Scientist: The target is an alpha/beta hydrolase from Flavobacteriaceae, possibly just one domain: MQLTIQKSKSLLSLIFLFLTFQVVAQDQNLTGSWEGTLTTQGVELPVIFNISKAEGGYSSTMDSPAQGATGIPMDETKVSGNEITILFQQSGIKYVAKLEGDKLQGTFYQAGLELPLKMTKVDK

The starting design is a 68-residue minibinder: SAKEAVRKLKRAVRRARREYRGKPRRERRRAVLEAIREVIREARDEGNEDVVSVLKLYGFFLLLGADQ

The predicted pose of the binder on its target:
Amino acid sequence: MQLTIQKSKSLLSLIFLFLTFQVVAQDQNLTGSWEGTLTTQGVELPVIFNISKAEGGYSSTMDSPAQGATGIPMDETKVSGNEITILFQQSGIKYVAKLEGDKLQGTFYQAGLELPLKMTKVDK
Amino acid sequence: SAKEAVRKLKRAVRRARREYRGKPRRERRRAVLEAIREVIREARDEGNEDVVSVLKLYGFFLLLGADQ
């Protein structure tokens, strides 16, 4: 009888661990290559953010396809729940977005501009 | 217009790249940056602050691609 009680406590611990596992799976939806286009005053600029897991959090790089530039490292990539913030301090760039379904819905900031930037994952 | 200003910016960057072809990378990057700054300065002197913001945005992206 006493050994059966201990096995039941172990099963409840495994169920609790399974339920907490769902929170970690949310983080995997943010990784990958995300593309969007900045548009202002009839000017268009394609941009890609490549988001990956790193030790202690997230990291990202930016591509500028129109310029043939790839892999520019960002200074910070912060994730809180479904929200991501990407910073490139030397150019005053900030991108703040929420993962809504399979899209990032956010705002790109630079040089006093605040531009809507919707991004879709391209790495399928 | 912002489109015309961006076309002018692209031309200025192309000229800087041609003029500094064969120079060390640091000199080529500096020439591109100075070309961008000059176009921005001209737009600012004309009082076109909305165009200035667009040129700063586009100029940053052009600089990322310079001699990559």

Where does it sit?

Colleague: Its third helix lies across target strands bearing Thr40, Val43, Leu45, Gln110 and Leu113, while its first helix meets the loop at Gln41. Structures and outcomes here are all computed, with no experiment behind them. Substituted residues are always the binder's, their contact partners the target's, and each candidate is compared with the best design so far.

Scientist: Gly65 only grazes Gln67 and Ala69. What does Gly65Ala do?

Colleague: The score is essentially unchanged, so Gly65 stays. The added methyl rests against Gln67, apparently to little benefit.

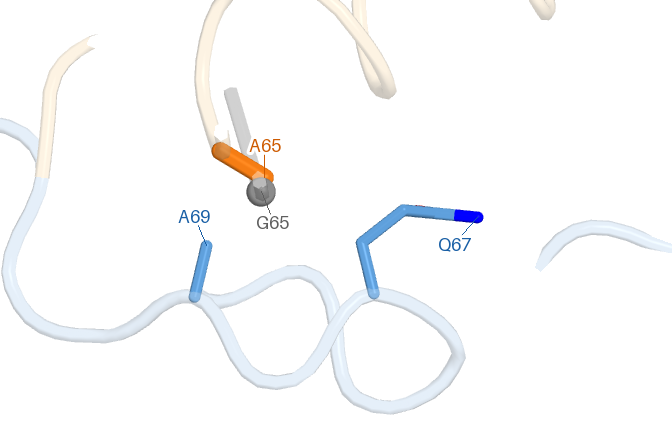
Gly65Ala near Gln67 and Ala69, with the old side chain gray, the new one orange and target residues blue. The close-ups each come from a single predicted structure, whose polar contacts are dashed; a bond that most other predictions lack is treated as absent in the text.

Scientist: Asp50 has a backbone hydrogen bond with Gln41. How does Asp50Tyr fare?

Colleague: It is far inferior by the score. Tyrosine hydrogen-bonds to Thr40 and touches Gln41 and Leu113, but the backbone bond goes, and the binder's Val54 loses Gln41. The ring may crowd this loop.

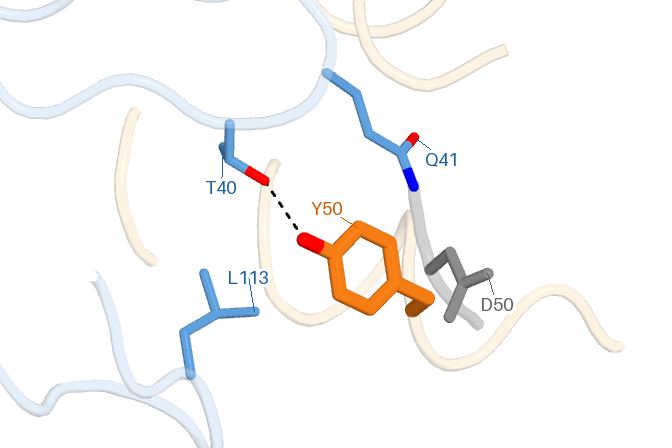
Asp50Tyr with the target's Thr40, Gln41 and Leu113.

Scientist: Phe60 lies against Met62, Phe88, Ser91, Ile93 and Gln110. What about Phe60Gln?

Colleague: That candidate is superior by the score and becomes the best design so far. Glutamine gives up the hydrophobic contacts, hydrogen-bonds to Ser91 and stays against Gln110. An amide probably suits those polar neighbors better than a ring does.

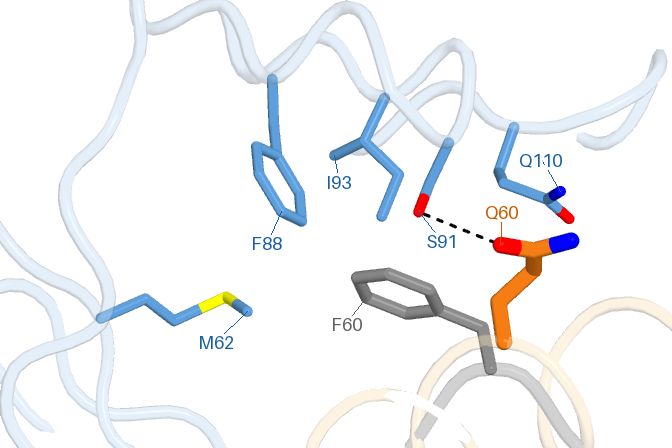
Phe60Gln with the target's Met62, Phe88, Ser91, Ile93 and Gln110.

Scientist: In the first helix, Ala2 rests on Gln41. And Ala2Leu?

Colleague: By the score it is far inferior. No reliable binding arrangement emerges, perhaps because leucine cannot fit so close to the loop.

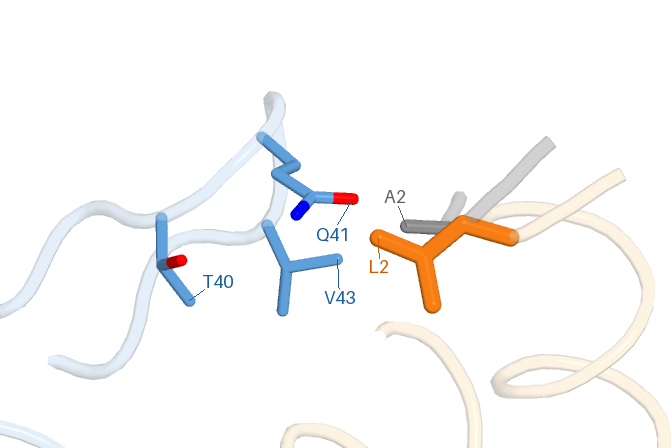
Ala2Leu near the target's Thr40, Gln41 and Val43.

Scientist: Next come Val51His, Phe61Leu and Leu62Ser together. Val51 brushes Gln41, Leu62 brushes Gln67, and Phe61 contacts Leu38, Leu45, Val47, Met62, Ser64, Gln67 and Phe108.

Colleague: The combination is inferior by the score. His51 and Ser62 remain peripheral, while Leu61 keeps only Gln67. That retreat could explain the result, though no substitution is isolated.

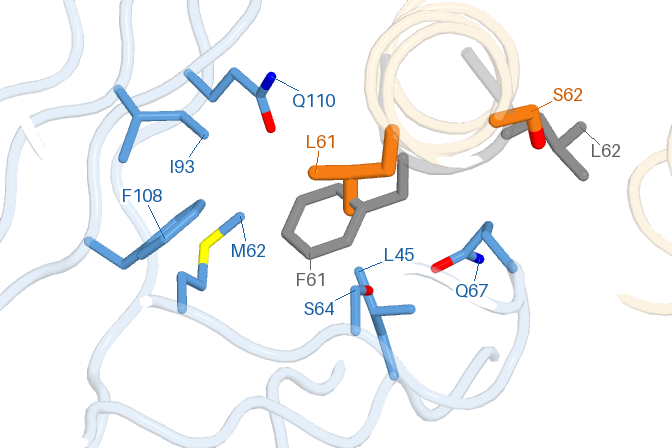
Phe61Leu and Leu62Ser near the target's Leu45, Met62, Ser64, Gln67 and Phe108.

Scientist: What if Phe61, in that same largely hydrophobic patch, changes alone, as Phe61His?

Colleague: This is superior by the score and is carried forward. Histidine touches Leu45, Ser64 and Gln67 and hydrogen-bonds to Ser64 and Gln110. A compact polar ring seems to retain some packing while satisfying nearby polar groups.

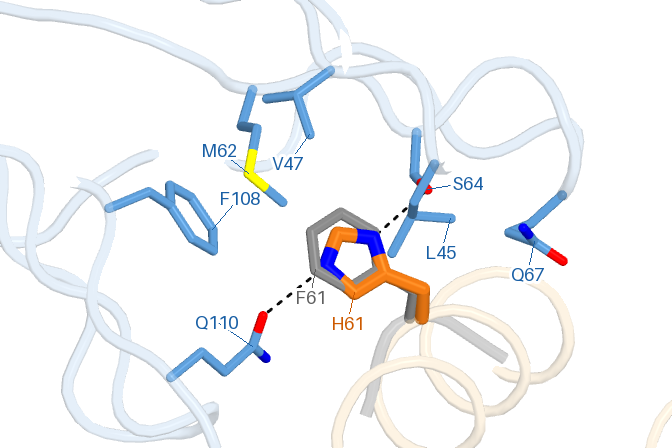
Phe61His among the target's Leu45, Val47, Met62, Ser64, Gln67, Phe108 and Gln110.

Scientist: Val51 only skims Gln41. What happens with Val51Phe?

Colleague: The score is about level, and valine stays. Phenylalanine also just skims Gln41, suggesting it points mostly away from the target.

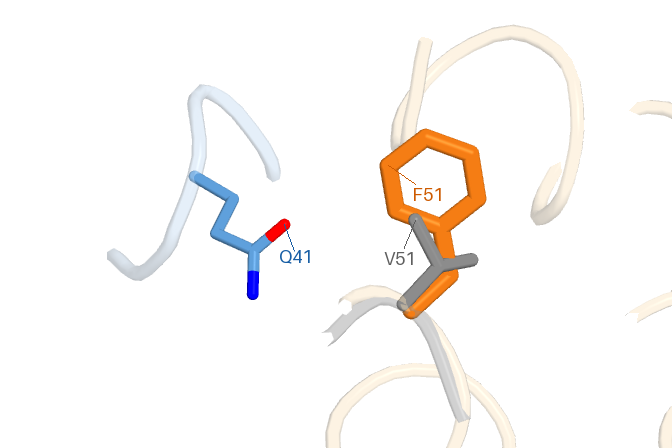
Val51Phe beside the target's Gln41.

Scientist: And Asp50Ser, at the backbone bond with Gln41?

Colleague: It ties on the score, so aspartate remains. Serine preserves the bond, which suggests the negative charge is dispensable.

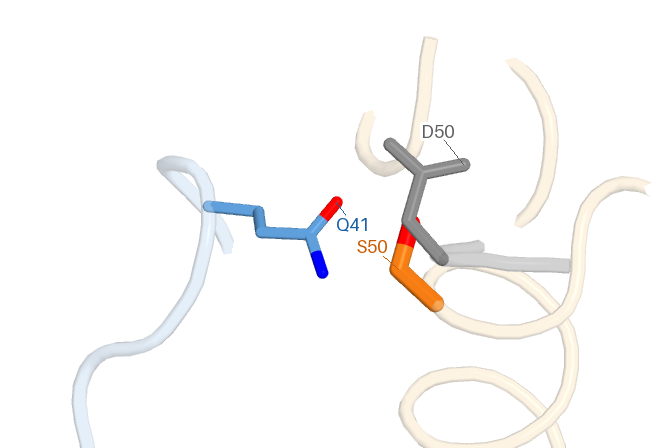
Asp50Ser beside the target's Gln41.

Scientist: How about Ser53Ala, Lys56Leu and His61Tyr? Ser53 meets Leu113, Lys56 grazes Ala111, and His61 bonds to Ser64 and Gln110.

Colleague: Together they are far inferior by the score. The binder sits differently: Ala53 brushes Ile72, Leu56 meets Gln67, Ala69 and Ile72, and Tyr61 lies on Gln110, Ala111 and Leu113. Losing histidine's bonds may contribute, but any of these substitutions could drive the move.

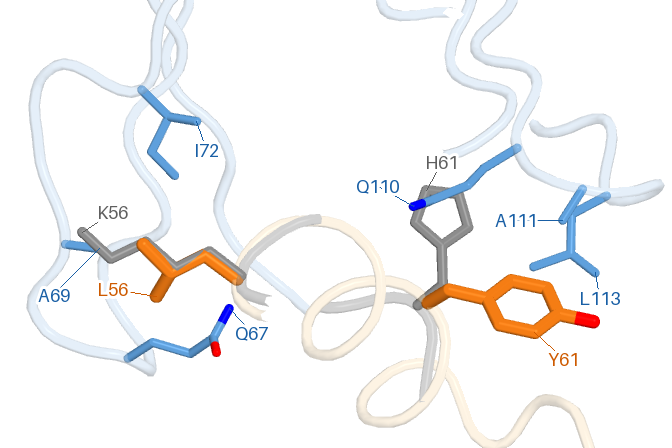
His61Tyr and Lys56Leu, with the old binder laid onto the new pose, near the target's Gln67, Ile72, Gln110 and Leu113.

Scientist: Now Ser53Ile, Val54Tyr and Gly65Phe. Ser53 touches Leu113, Val54 sits on Thr40, Gln41 and Val43, and Gly65 is near Gln67 and Ala69.

Colleague: The score rates this far inferior. The prediction settles on no dependable placement. Each substitution adds bulk, so crowding is plausible, though its source is unclear.

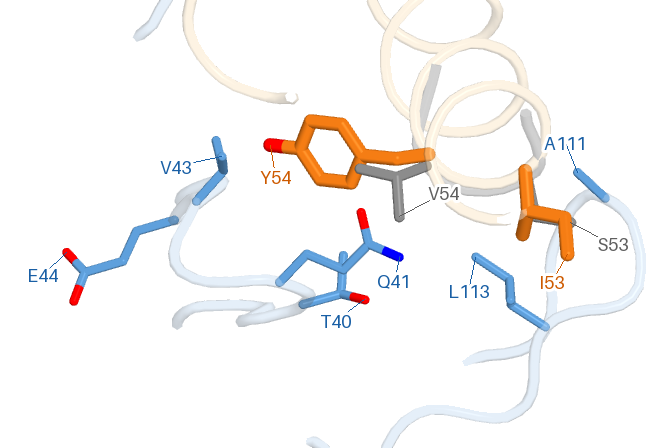
Val54Tyr and Ser53Ile near the target's Thr40, Gln41, Val43 and Leu113.

Scientist: Take Asp50Glu, Tyr58Leu and Gln68Tyr. Asp50 bonds with Gln41, Tyr58 covers Val43 and Leu45, and Gln68 touches Ala69 and bonds to Thr70's backbone.

Colleague: That set is inferior by the score. Tyr68 reaches Ala69, Ile72 and Phe88 and bonds to Gln90, but Glu50 has no lasting contact, Leu58 keeps only Val43, and the binder's His61 loses Ser64 and Gln67. The scattered losses seem to outweigh the gains.

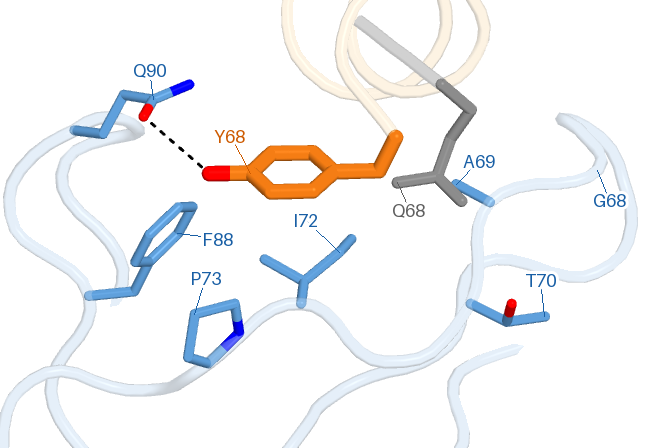
Gln68Tyr near the target's Ala69, Thr70, Ile72, Phe88 and Gln90.

Scientist: What does Val51Thr do to valine's glancing contact with Gln41?

Colleague: The score hardly moves, and valine is retained. Threonine is just as peripheral, so polarity seems to matter as little as size here.

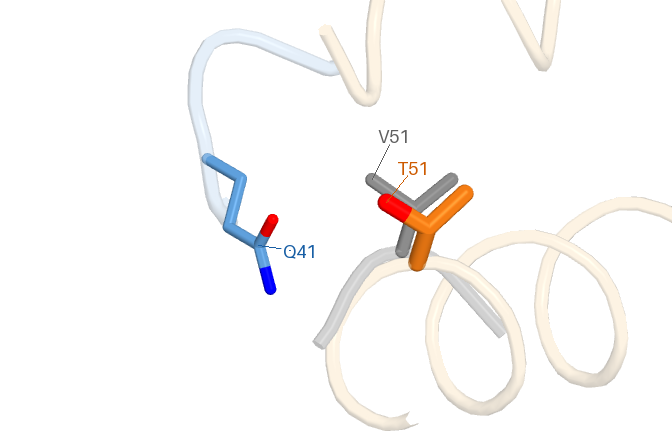
Val51Thr beside the target's Gln41.

Scientist: Consider Ala2Asn, Asp50Glu and Leu57Phe. Ala2 and Asp50 both meet Gln41, and Leu57 lies on Leu45, Gln110 and Leu113.

Colleague: By the score, this candidate is far inferior. Asn2 bonds to Gln41's backbone, Glu50 merely touches Gln41, and Phe57 spreads over Leu38, Thr40, Leu45, Leu113 and Leu115. Meanwhile the binder's Lys3, Ser53 and Val54 lose Gly42, Leu113 and Thr40, respectively. The larger side chains may collectively pry the helices off the target.

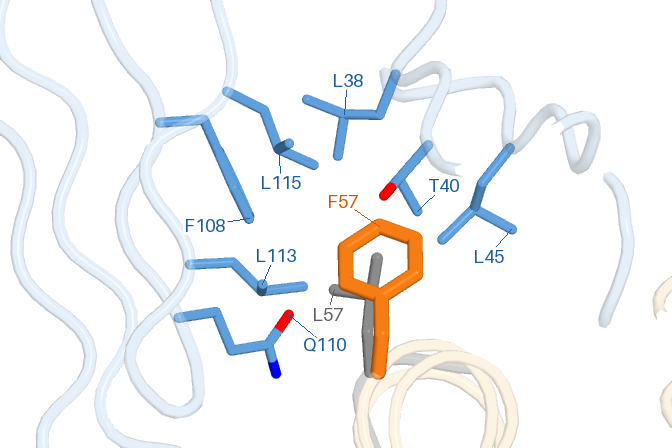
Leu57Phe among the target's Leu38, Thr40, Leu45, Gln110, Leu113 and Leu115.

Scientist: What of Ala5Leu, Val54Thr and Gly65Ala? Ala5 has no lasting contact, Val54 sits on Thr40, Gln41 and Val43, and Gly65 grazes Gln67 and Ala69.

Colleague: The trio is superior by the score, and all are carried forward. Leu5 stays off the target and Ala65 meets Gln67. Thr54, shaped like valine, still rests on Thr40 and Val43 and adds hydrogen bonds to Thr40 and Gln41. Those may help, and Gly65Ala alone was neutral, but the credit cannot be assigned.

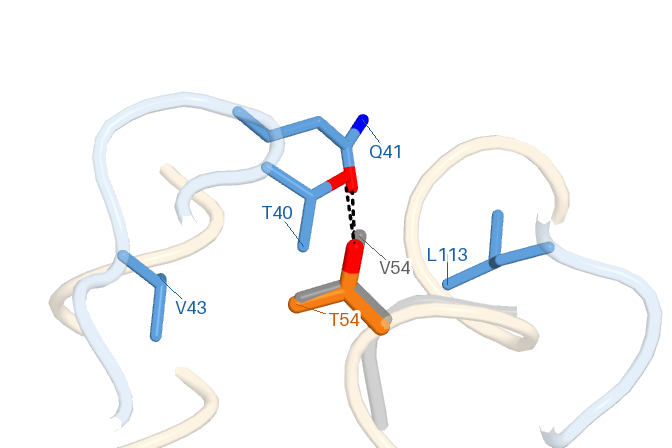
Val54Thr with the target's Thr40, Gln41, Val43 and Leu113.

Scientist: Then what about Thr54Leu, replacing the residue that bonds to Thr40 and Gln41?

Colleague: It comes out about even by the score, so threonine stays. Leucine nestles against Thr40, Gln41 and Val43, and the binder's Ser53 gains a bond to Ala111's backbone. Threonine's hydrogen bonds appear replaceable.

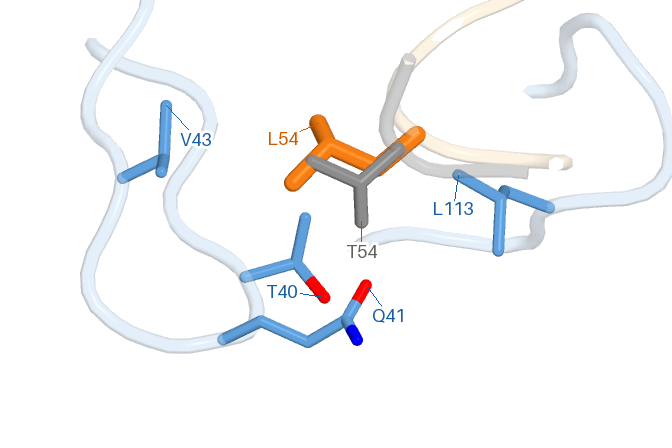
Thr54Leu with the target's Thr40, Gln41, Val43 and Leu113.

Scientist: Next are Arg29Asp, Gln60Asn and Gln68Glu. Arg29 has no stable contact, Gln60 now bonds to Gln110, and Gln68 touches Ala69 and bonds to Thr70's backbone.

Colleague: The result is inferior by the score. Asp29 stays off the target, Asn60 only brushes Ser91, Gln110 and Ala111, and Glu68 disengages. Asparagine may be too short, and glutamate cannot donate a side-chain hydrogen bond, but the effects are not separated.

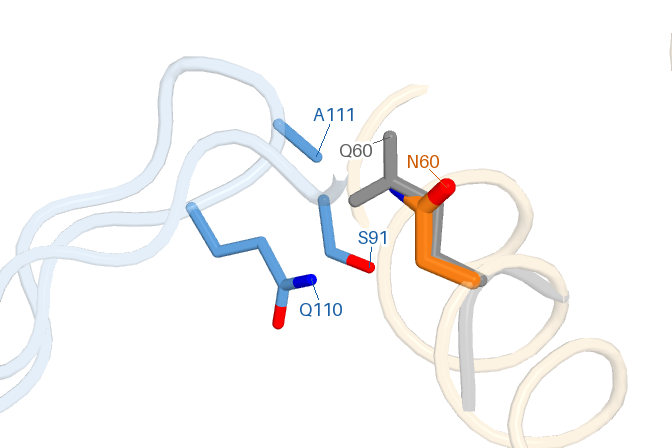
Gln60Asn near the target's Ser91, Gln110 and Ala111.

Scientist: Back to Thr54, against Thr40, Gln41 and Val43. How does Thr54Lys do?

Colleague: The score puts it far inferior. No convincing complex is predicted. A long, charged side chain probably cannot be buried where valine, threonine and leucine fit.

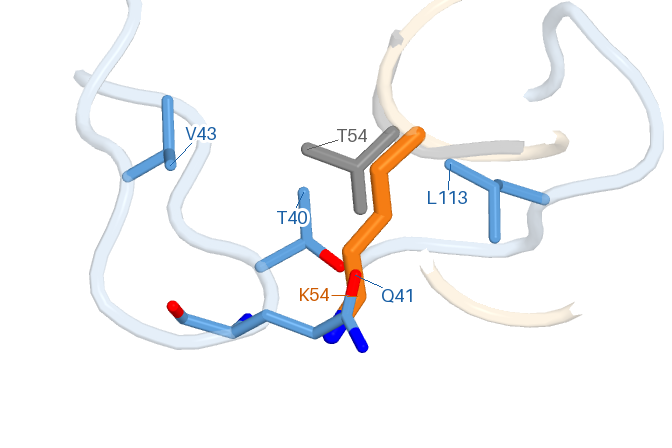
Thr54Lys laid onto the earlier design's pose, near the target's Thr40, Gln41, Val43 and Leu113.

Scientist: Tyr58 now covers Val43, Leu45 and Gln67. What about Tyr58Leu alone?

Colleague: It is inferior by the score. Leucine keeps Leu45 and Gln67 but lets go of Val43. Despite gains elsewhere, the binder's Thr54 loses Val43 and its Gln41 bond, and Leu57 loses Leu45. The broad ring seems to steady its neighbors.

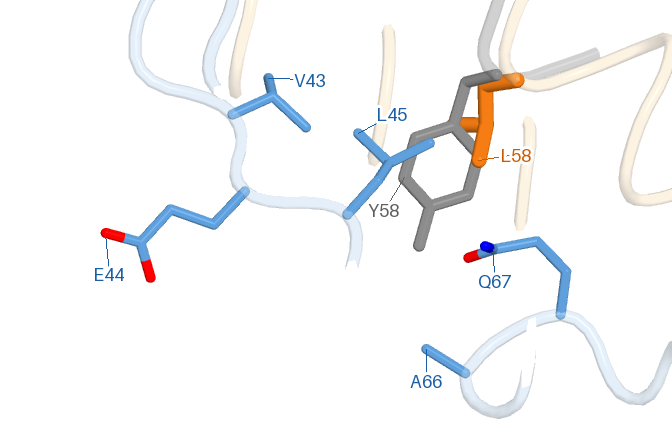
Tyr58Leu near the target's Val43, Leu45 and Gln67.

Scientist: And Tyr58Asp, over the same Val43, Leu45 and Gln67?

Colleague: That is far inferior by the score. The binder finds no trustworthy position, likely because a short, charged group covers this hydrophobic strand poorly.

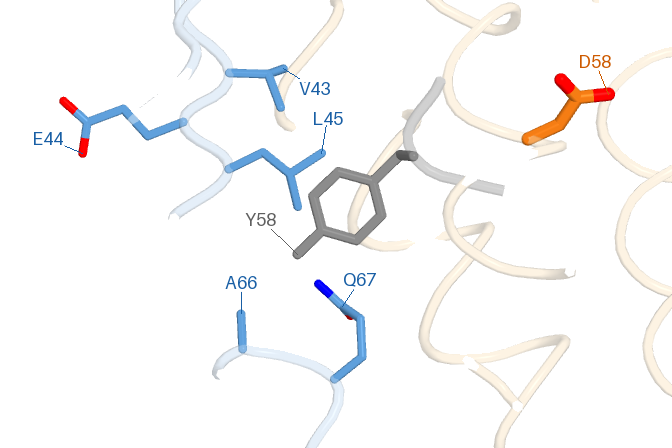
Tyr58Asp laid onto the earlier design's pose, near the target's Val43, Glu44, Leu45 and Gln67.

Scientist: Which design is best overall?

Colleague: The one carrying Ala5Leu, Val54Thr, Phe60Gln, Phe61His and Gly65Ala. It is far superior to the start by the score, and its interface is predicted with confidence: SAKELVRKLKRAVRRARREYRGKPRRERRRAVLEAIREVIREARDEGNEDVVSTLKLYGQHLLLAADQ

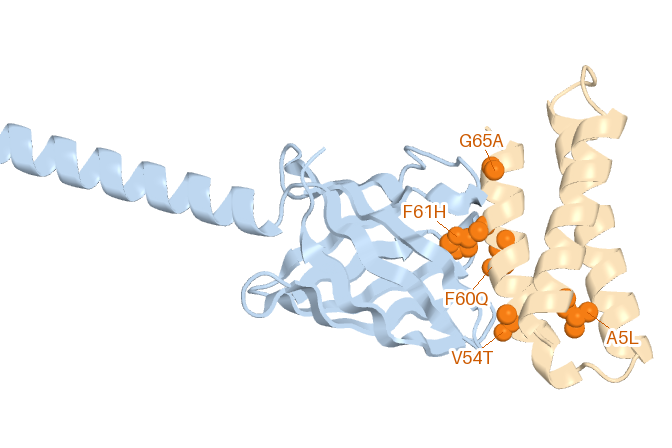
The final complex, with the target pale blue, the binder pale orange and side chains that differ from the start as orange spheres.

Scientist: So what does this target want from a binder?

Colleague: The predictions favor a helix with hydrophobic cover for the target's Val43, Leu45 and Leu113, supplied by Leu57 and the broad ring of Tyr58. Beside that they favor polar partners: Gln60 for the target's Gln110, and His61 for its Ser64 and Gln110. Binder position 54 suits a modest, uncharged side chain such as threonine or leucine. Near the target's Gln41 loop, they favor small residues at binder positions 2 and 50, with the backbone bond at 50 preserved, while position 51 is tolerant.

They disfavor bulk against that loop, lysine at 54, and leucine or especially aspartate at 58. Extra contacts at one position are no guarantee of better predicted binding, particularly when neighbors lose theirs.